# Substitutions in a nanobody against a RelE/ParE family toxin

The target was a RelE/ParE family toxin from a Pasteurellaceae type II toxin-antitoxin system.

Target sequence: MSGQQIERKPIHWIGSSLEDVKAFPDNIKRELGFDLDLVQQGLSPRDFKAMQNLGSGVMEIRVRDISGAYRLVYIAKLKKAIYCLHAFQKKTQKTSSQDLAVIKARYAALKELDDE

Starting nanobody, numbered sequentially rather than by an antibody scheme: QVQLVESGGGLVQAGGSLRLSCAASGFIISSAYVAWFRRAPGKEREFVAAIFLSNGRTFYTDSVKGRFTISRDHAKNTVSLQMNSLRPEDTAVYYCATKVDLFGPLYWGQGTRVTVSA

This is the structural model for those sequences.
């Protein structure tokens, strides 16, 4: 009973996405963790954006502090898990072409596995 | 190892108030956040309120804004939920939860029952 864990939709971290989040500043990691816990409970994160041009159901959690602006791109609509596709610090107003390419590639790979 | 204990639940008439407390055992509440969730009979668990312990930021579900206040007591290593203007639909078992490690599990208390009579 004490310290018990309650089942919730698991998180699957695609590619290097978990390692990338672990490299973020501690405050950013705490904020992302809270927003992910909300998503696991079926709720929306506090600040997010739909990324429809990258794929159906692709969403972006947005977190910032004095160190910068950070993004975690994920899909929660799939039955098996919440899939975290890519995490990065946003260096400019636009998401870089490199980051977009990573997201698109991981989305395509995930879609093939999920259809099987 | 990580234990949370809720207290302060009970029976109250609509319009009344209750104060719930969440006390930690086996660690200091200095983790990322503490949150309250609730589960009404026959319903799924829902989020109620949260507080970030590093900066004191709070967040509330819409149905409780202006009625519930989450707060922290550093000295007592506790987090409280002040519930005012209670309604029958607030009837539920209330759970506090915390995350010690960013990628670890969410730890839950056993819950405290709140019953709001019409």
């Amino acid at each position: 009973m004490s310290g018990q864990q309650i089942e919730r939709k698991p998180i699957h971290w695609i590619g290097s996405s978990l390692e990338d989040v672990k490299a973020f500043p501690d405050n950013i990691k705490r904020e992302l963790g809270f927003d992910l816990d909300l998503v696991q409970q079926g709720l929306s994160p506090r600040d997010f954006k739909a990324m429809q041009n990258l794929g159906s159901g692709v969403m972006e959690i947005r977190v910032r502090d004095i160190s910068g602006a950070y993004r975690l791109v994920y899909i929660a609509k799939l039955k098996k898990a919440i899939y975290c596709l890519h995490a990065f610090q946003k260096k400019t107003q636009k998401t870089s072409s490199q980051d977009l390419a990573v997201i698109k590639a991981r989305y395509a790979a995930l879609k093939e596995l999920d259809d099987e | 190892q990580v234990q949370l204990v809720e207290s302060g639940g009970g029976l109250v008439q609509a319009g009344g108030s209750l104060r719930l407390s969440c006390a930690a055992s086996g660690f200091i509440i200095s983790s990322a956040y503490v949150a309250w969730f609730r589960r009404a009979p026959g319903k799924e668990r829902e989020f109620v309120a949260a507080i970030f312990l590093s900066n004191g930021r709070t967040f509330y579900t819409d149905s409780v804004k202006g009625r519930f206040t989450i707060s922290r007591d550093h000295a007592k290593n506790t987090v409280s939920l002040q519930m005012n203007s209670l309604r029958p639909e607030d009837t539920a078992v209330y759970y506090c939860a915390t995350k010690v490690d960013l990628f670890g599990p969410l730890y839950w208390g056993q819950g405290t029952r709140v019953t709001v009579s019409a």

All structures and substitution effects described here were predicted by computation, not measured.

1. The first trial made S31→D in CDR1, where the serine had no consistent contact with the target. The modelled interface improved greatly, and this variant became the baseline. The aspartate formed a salt bridge with target R30, and binder S54 and L102 also came to lie against that arginine, while binder P105 left target Q5. Pairing the charge probably held R30 where its neighbours could pack around it.

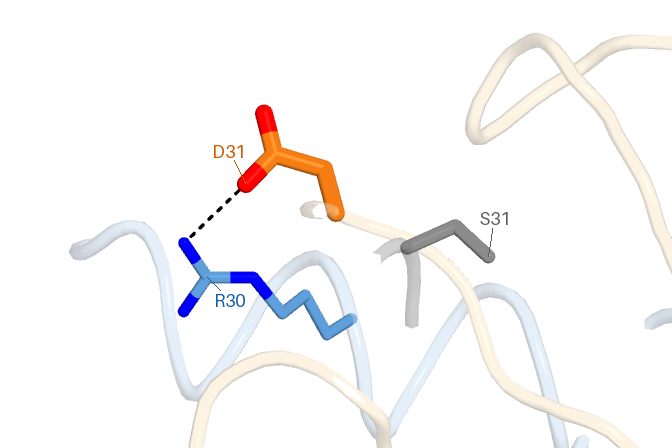
S31→D beside target R30, with the old side chain in gray, the new one in orange and the target's residues in blue. These views use one predicted model apiece and draw its polar contacts as dashes; the text counts only contacts that most of the models share.

2. L106→Q replaced a CDR3 leucine that rested against target D37. The substitution was expected to hurt and was dropped. Glutamine touched target R8 instead of D37, and binder F103 gained a contact with target L18. A flexible polar side chain may have filled this space less well than the branched leucine.

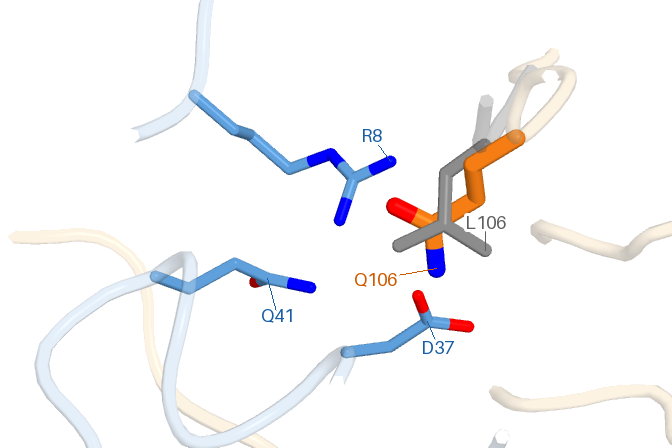
L106→Q with target R8, D37 and Q41.

3. I29→S in CDR1 was paired with S54→A in CDR2. The isoleucine had no stable target contact, whereas S54 lay against target R30. The modelled interface improved, and both substitutions entered the baseline. S29 also lacked a stable contact, A54 stayed on R30, and binder R57 now packed against target E31. A methyl group may suit the aliphatic stretch of R30, but the gain could not be assigned to either substitution alone.

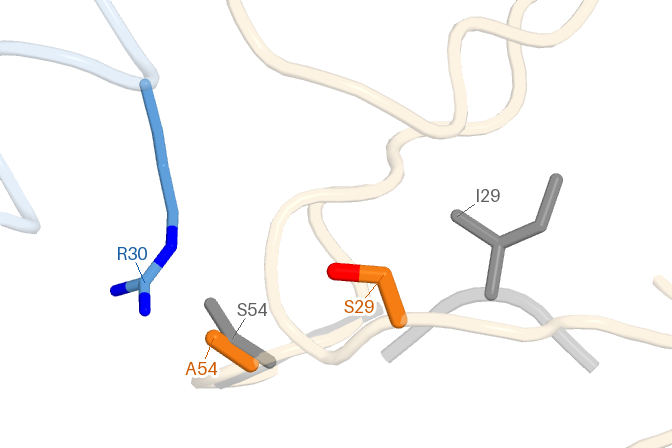
S54→A and I29→S, shown with target R30.

4. L106→H put an imidazole in place of the leucine on target D37. The modelled interface deteriorated, so leucine stayed. Histidine touched target R8 and D37 and hydrogen-bonded to the latter. Elsewhere, binder D31 and F52 gained packing against target R30 and R46 respectively, while binder R57 lost its packing against target E31. The hydrogen bond apparently did not repay the cost of accommodating a polar ring.

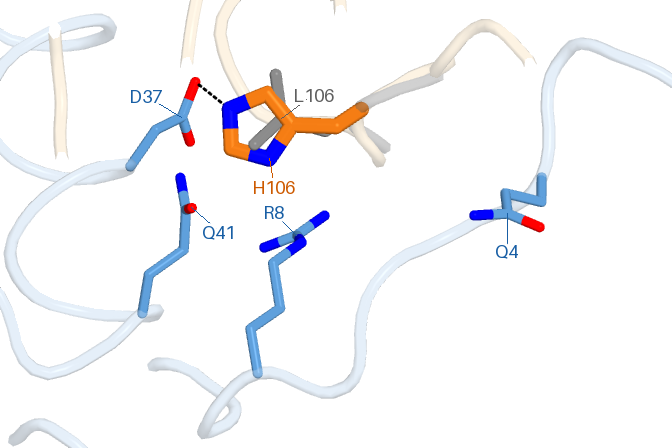
L106→H among target Q4, R8, D37 and Q41.

5. This trial combined F59→K in CDR2 with F103→W in CDR3. F59 had leaned on target R46, and F103 on target W13, L18, V21 and K22. The modelled interface was essentially unchanged, and neither was adopted. The lysine formed a salt bridge with target E31 and touched target F34, while the tryptophan kept the old partners except L18. Both positions may be tolerant, or opposing effects may have cancelled.

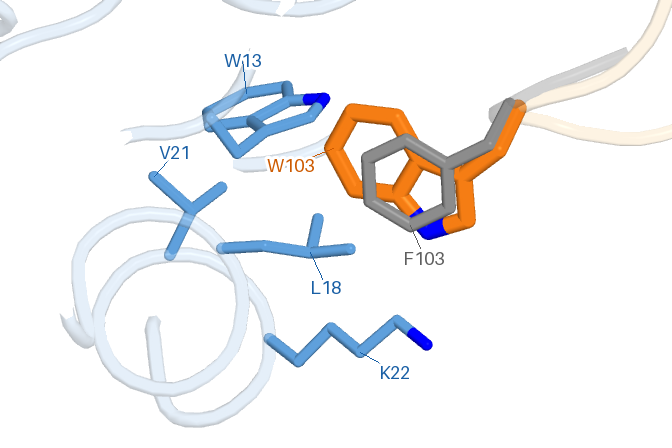
F103→W with target W13, L18, V21 and K22.

6. L106→F exchanged the leucine next to target D37 for a larger hydrophobic residue. This was expected to hurt badly and was rejected. The ring reached target R8 as well as D37, but hydrogen bonds from binder N55 to target N27 and from the binder G104 backbone to R8 disappeared, as did the packing of binder R57 against target E31. With glutamine, histidine and phenylalanine all inferior, leucine's shape seemed to matter more than hydrophobicity alone.

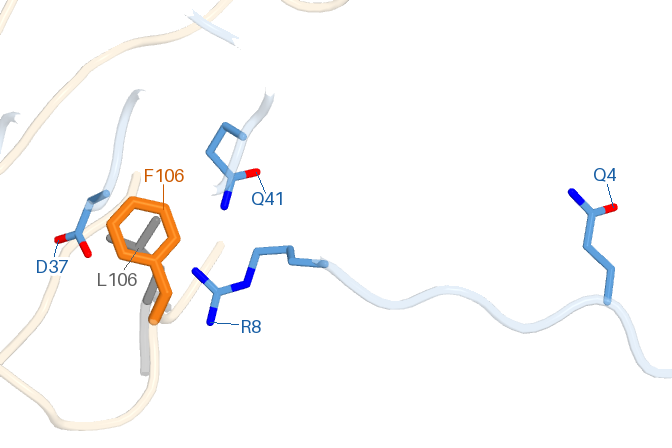
L106→F among target Q4, R8, D37 and Q41.

7. D101→P changed a CDR3 aspartate that made no persistent contact with the target. The modelled interface improved, and proline joined the baseline. It sat against target R30 and G33. Binder L102 traded R30 for target W13 and G33, and binder L106 reached target R8, although the G104 backbone hydrogen bond to R8 was lost. Proline probably stiffened the loop and fitted the shallow patch that a glycine leaves on a helix. Removing a negative charge near target D37 may also have helped.

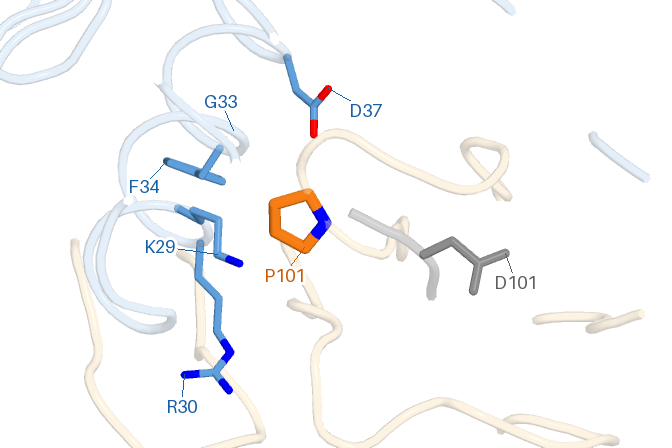
D101→P, with the old binder laid onto the new pose, beside target K29, R30, G33, F34 and D37.

8. L102→R introduced a charge where the CDR3 leucine contacted target W13, V21, K29 and G33. The modelled interface deteriorated sharply, and the baseline stood. Arginine retained only W13 and G33, and binder A54, F103 and L106 lost their respective contacts with target R30, K22 and R8. This largely nonpolar site, bordered by a lysine, was probably a poor home for a guanidinium group.

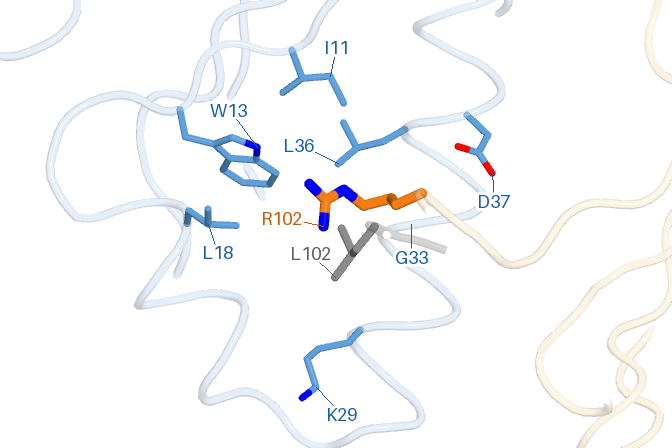
L102→R with target residues including W13, K29, G33 and L36.

9. In CDR2, N55→L replaced an asparagine that hydrogen-bonded to target N27. It was expected to make little difference and was not carried forward. Leucine only grazed N27, which suggested that the hydrogen bond contributed little by itself.

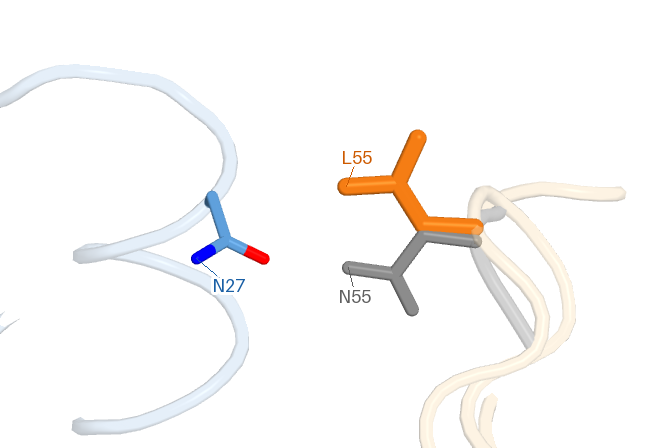
N55→L beside target N27.

10. K99→R and L102→F were made together in CDR3. The lysine packed against target D37 in a salt bridge, close to the like charge of target R8, and the leucine touched target W13, V21, K29 and G33. The pair was expected to hurt and was set aside. Arginine reproduced the lysine's interactions, and phenylalanine added target L32 and L36 to the leucine's partners. Binder R45 gained a hydrogen bond to target Q41 and binder F52 reached target R46, but binder F103 left target K22. These mostly richer contacts did not explain the result, and either substitution could have been responsible.

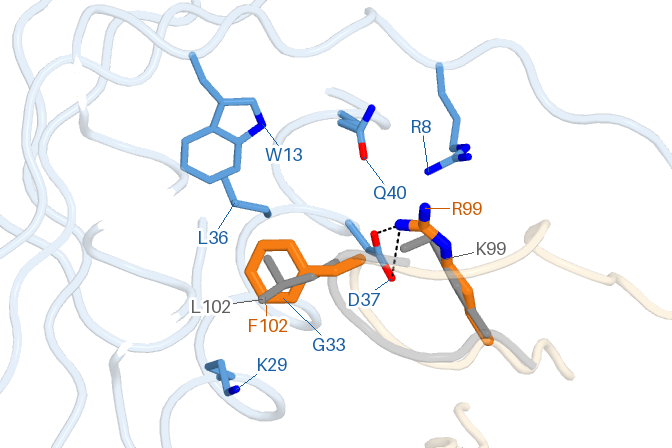
L102→F and K99→R with target residues including R8, W13, G33, L36 and D37.

11. Y33→M replaced the CDR1 tyrosine that lay against target F34 and D37 and hydrogen-bonded to D37. The modelled interface deteriorated severely, and tyrosine was retained. The variant could not be placed reliably on the target, so its contacts could not be interpreted. Methionine offers neither an aromatic ring nor a hydroxyl, and their loss plausibly removed an anchor.

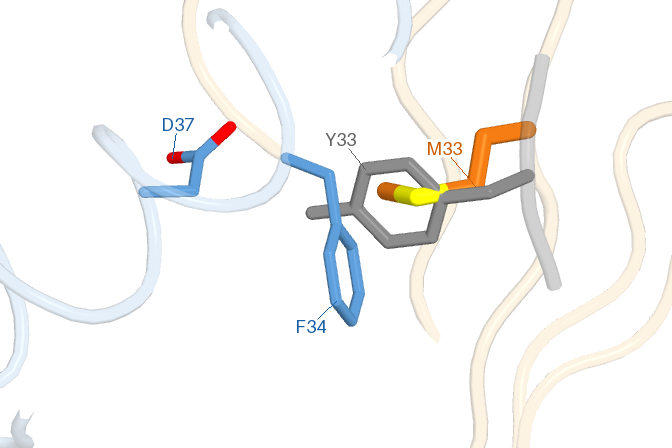
Y33→M with target F34 and D37.

12. F52→Y added a hydroxyl to the CDR2 ring that covered target R30, E31 and F34. The addition was expected to hurt considerably and was not kept. Tyrosine preserved those contacts and hydrogen-bonded to target E31 and R46, while binder A54 came away from R30. The contacts alone hardly accounted for so large a loss, although burying polar groups can cost more than their hydrogen bonds return.

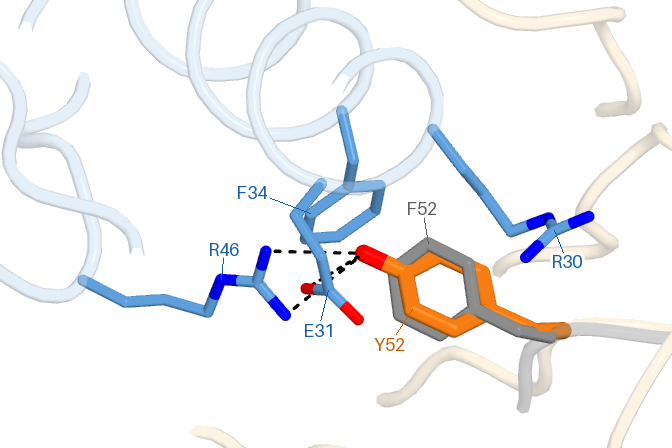
F52→Y among target R30, E31, F34 and R46.

13. A54→Y enlarged the CDR2 residue resting on target R30. The modelled interface deteriorated markedly, leaving alanine in the baseline. Tyrosine still touched R30 and hydrogen-bonded to target E31, but binder N55 lost its bond to target N27. Since that bond had seemed dispensable in trial 9, its loss was more likely a sign of a crowded loop than the cause.

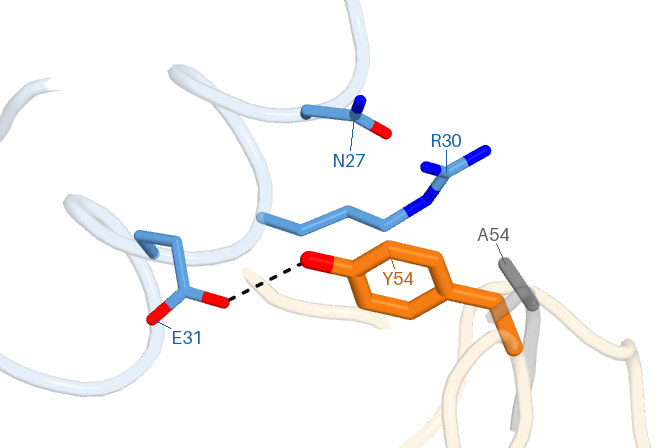
A54→Y with target N27, R30 and E31.

14. F52→L was combined with L102→F. Binder F52 had contacted target R30, E31 and F34, and binder L102 target W13, V21, K29 and G33. Together they were expected to hurt a great deal, and both were dropped. L52 kept only F34, F102 added target L32, and the nanobody shifted on the target. In its framework, F37 left target L38 and L43, and F47 moved off target F34 and onto L43. Binder D31 gained packing against R30, and binder N55 a hydrogen bond to E31. Losing the ring at 52 may have allowed the slip, though neither substitution was tested alone.

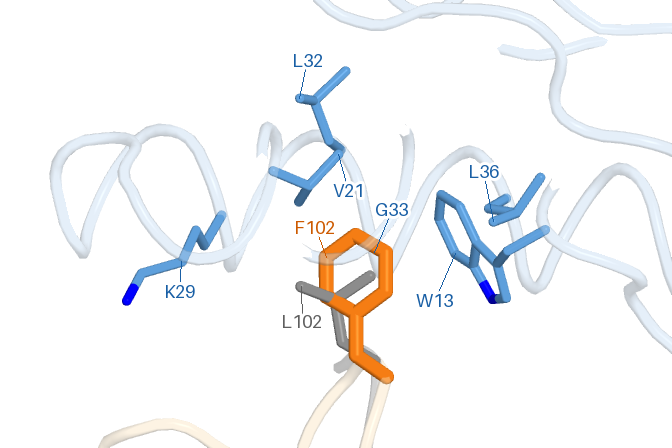
L102→F with target W13, V21, K29, L32, G33 and L36.

15. F52→H put a smaller, polar ring in place of the phenylalanine on target R30, E31 and F34. The modelled interface deteriorated greatly, so phenylalanine remained. Histidine packed against R30 and F34 and hydrogen-bonded to E31, while binder F37 lost target L43 and binder N55 lost its bond to target N27. Taken with the tyrosine and leucine variants, this suggested a preference for a broad, wholly nonpolar ring.

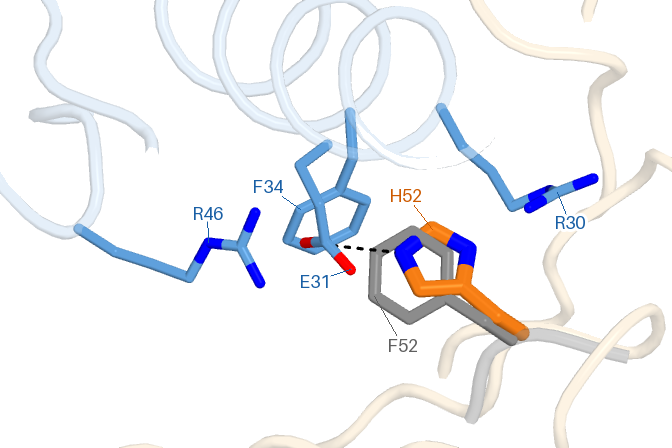
F52→H among target R30, E31, F34 and R46.

16. D31→W and Y33→H were made together in CDR1. The aspartate had formed the salt bridge to target R30, and the tyrosine had contacted target F34 and D37, with a hydrogen bond to D37. The combination was expected to hurt severely and was rejected. Tryptophan spread over target D26, K29 and R30, whereas histidine touched only F34. Binder R45 gained a hydrogen bond to target Q41 as binder W108 left that residue, and binder F103 reached target L18. The new packing probably could not replace the lost polar interactions, though the two effects could not be separated.

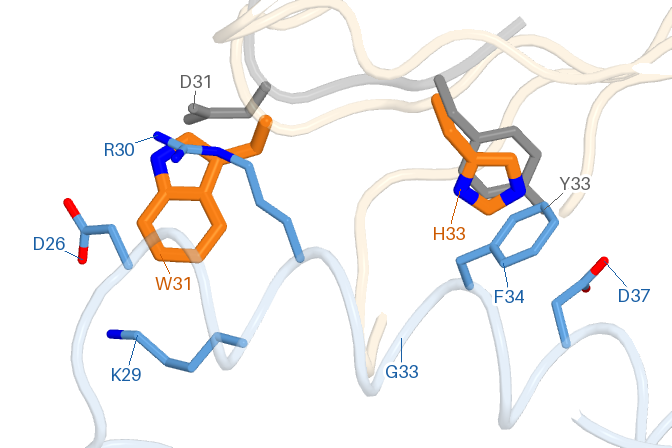
Y33→H and D31→W with target D26, K29, R30, G33, F34 and D37.

The best design overall was the baseline from trial 7, carrying I29→S, S31→D, S54→A and D101→P. Its interface was predicted with confidence and was greatly improved over the start.

Final sequence: QVQLVESGGGLVQAGGSLRLSCAASGFISSDAYVAWFRRAPGKEREFVAAIFLANGRTFYTDSVKGRFTISRDHAKNTVSLQMNSLRPEDTAVYYCATKVPLFGPLYWGQGTRVTVSA

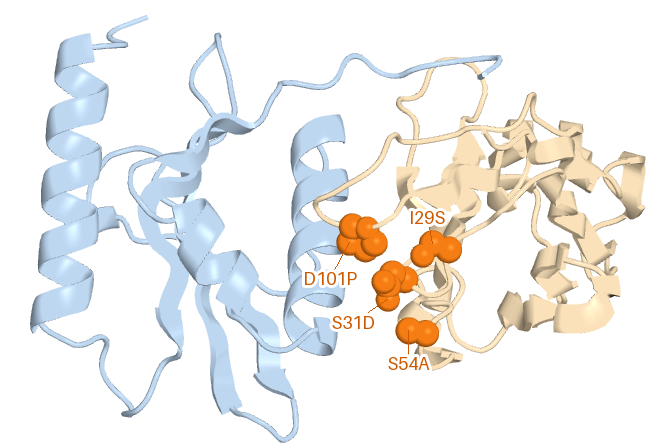
The whole final complex, with the target in pale blue, the binder in pale orange and the side chains that differ from the start as orange spheres.

The predictions favored a binder that covered the target helix bearing R30, E31, G33, F34 and D37 with close packing and a few well-placed charges. The best-supported binder choices were an aspartate at 31 to pair with R30, a tyrosine at 33 to meet F34 and D37, and a phenylalanine at 52 across R30, E31 and F34. In CDR3 they favored proline at 101 against target G33, leucine at 102 beside target W13 and V21, and leucine at 106, while position 54 in CDR2 fared best when small. Salt bridges from binder R57 and K99 to target E31 and D37, and framework packing by F37 and F47 around target L38, also featured, although none was tested in isolation. Binder position 55, and possibly 59 and 103, allowed more freedom. The predictions disfavored a positive charge at 102, bulk at 54, rings or glutamine at 106, polar rings at 52 and loss of the tyrosine at 33. An added hydrogen bond at 52, 54 or 106 never made up for replacing the nonpolar side chain already there.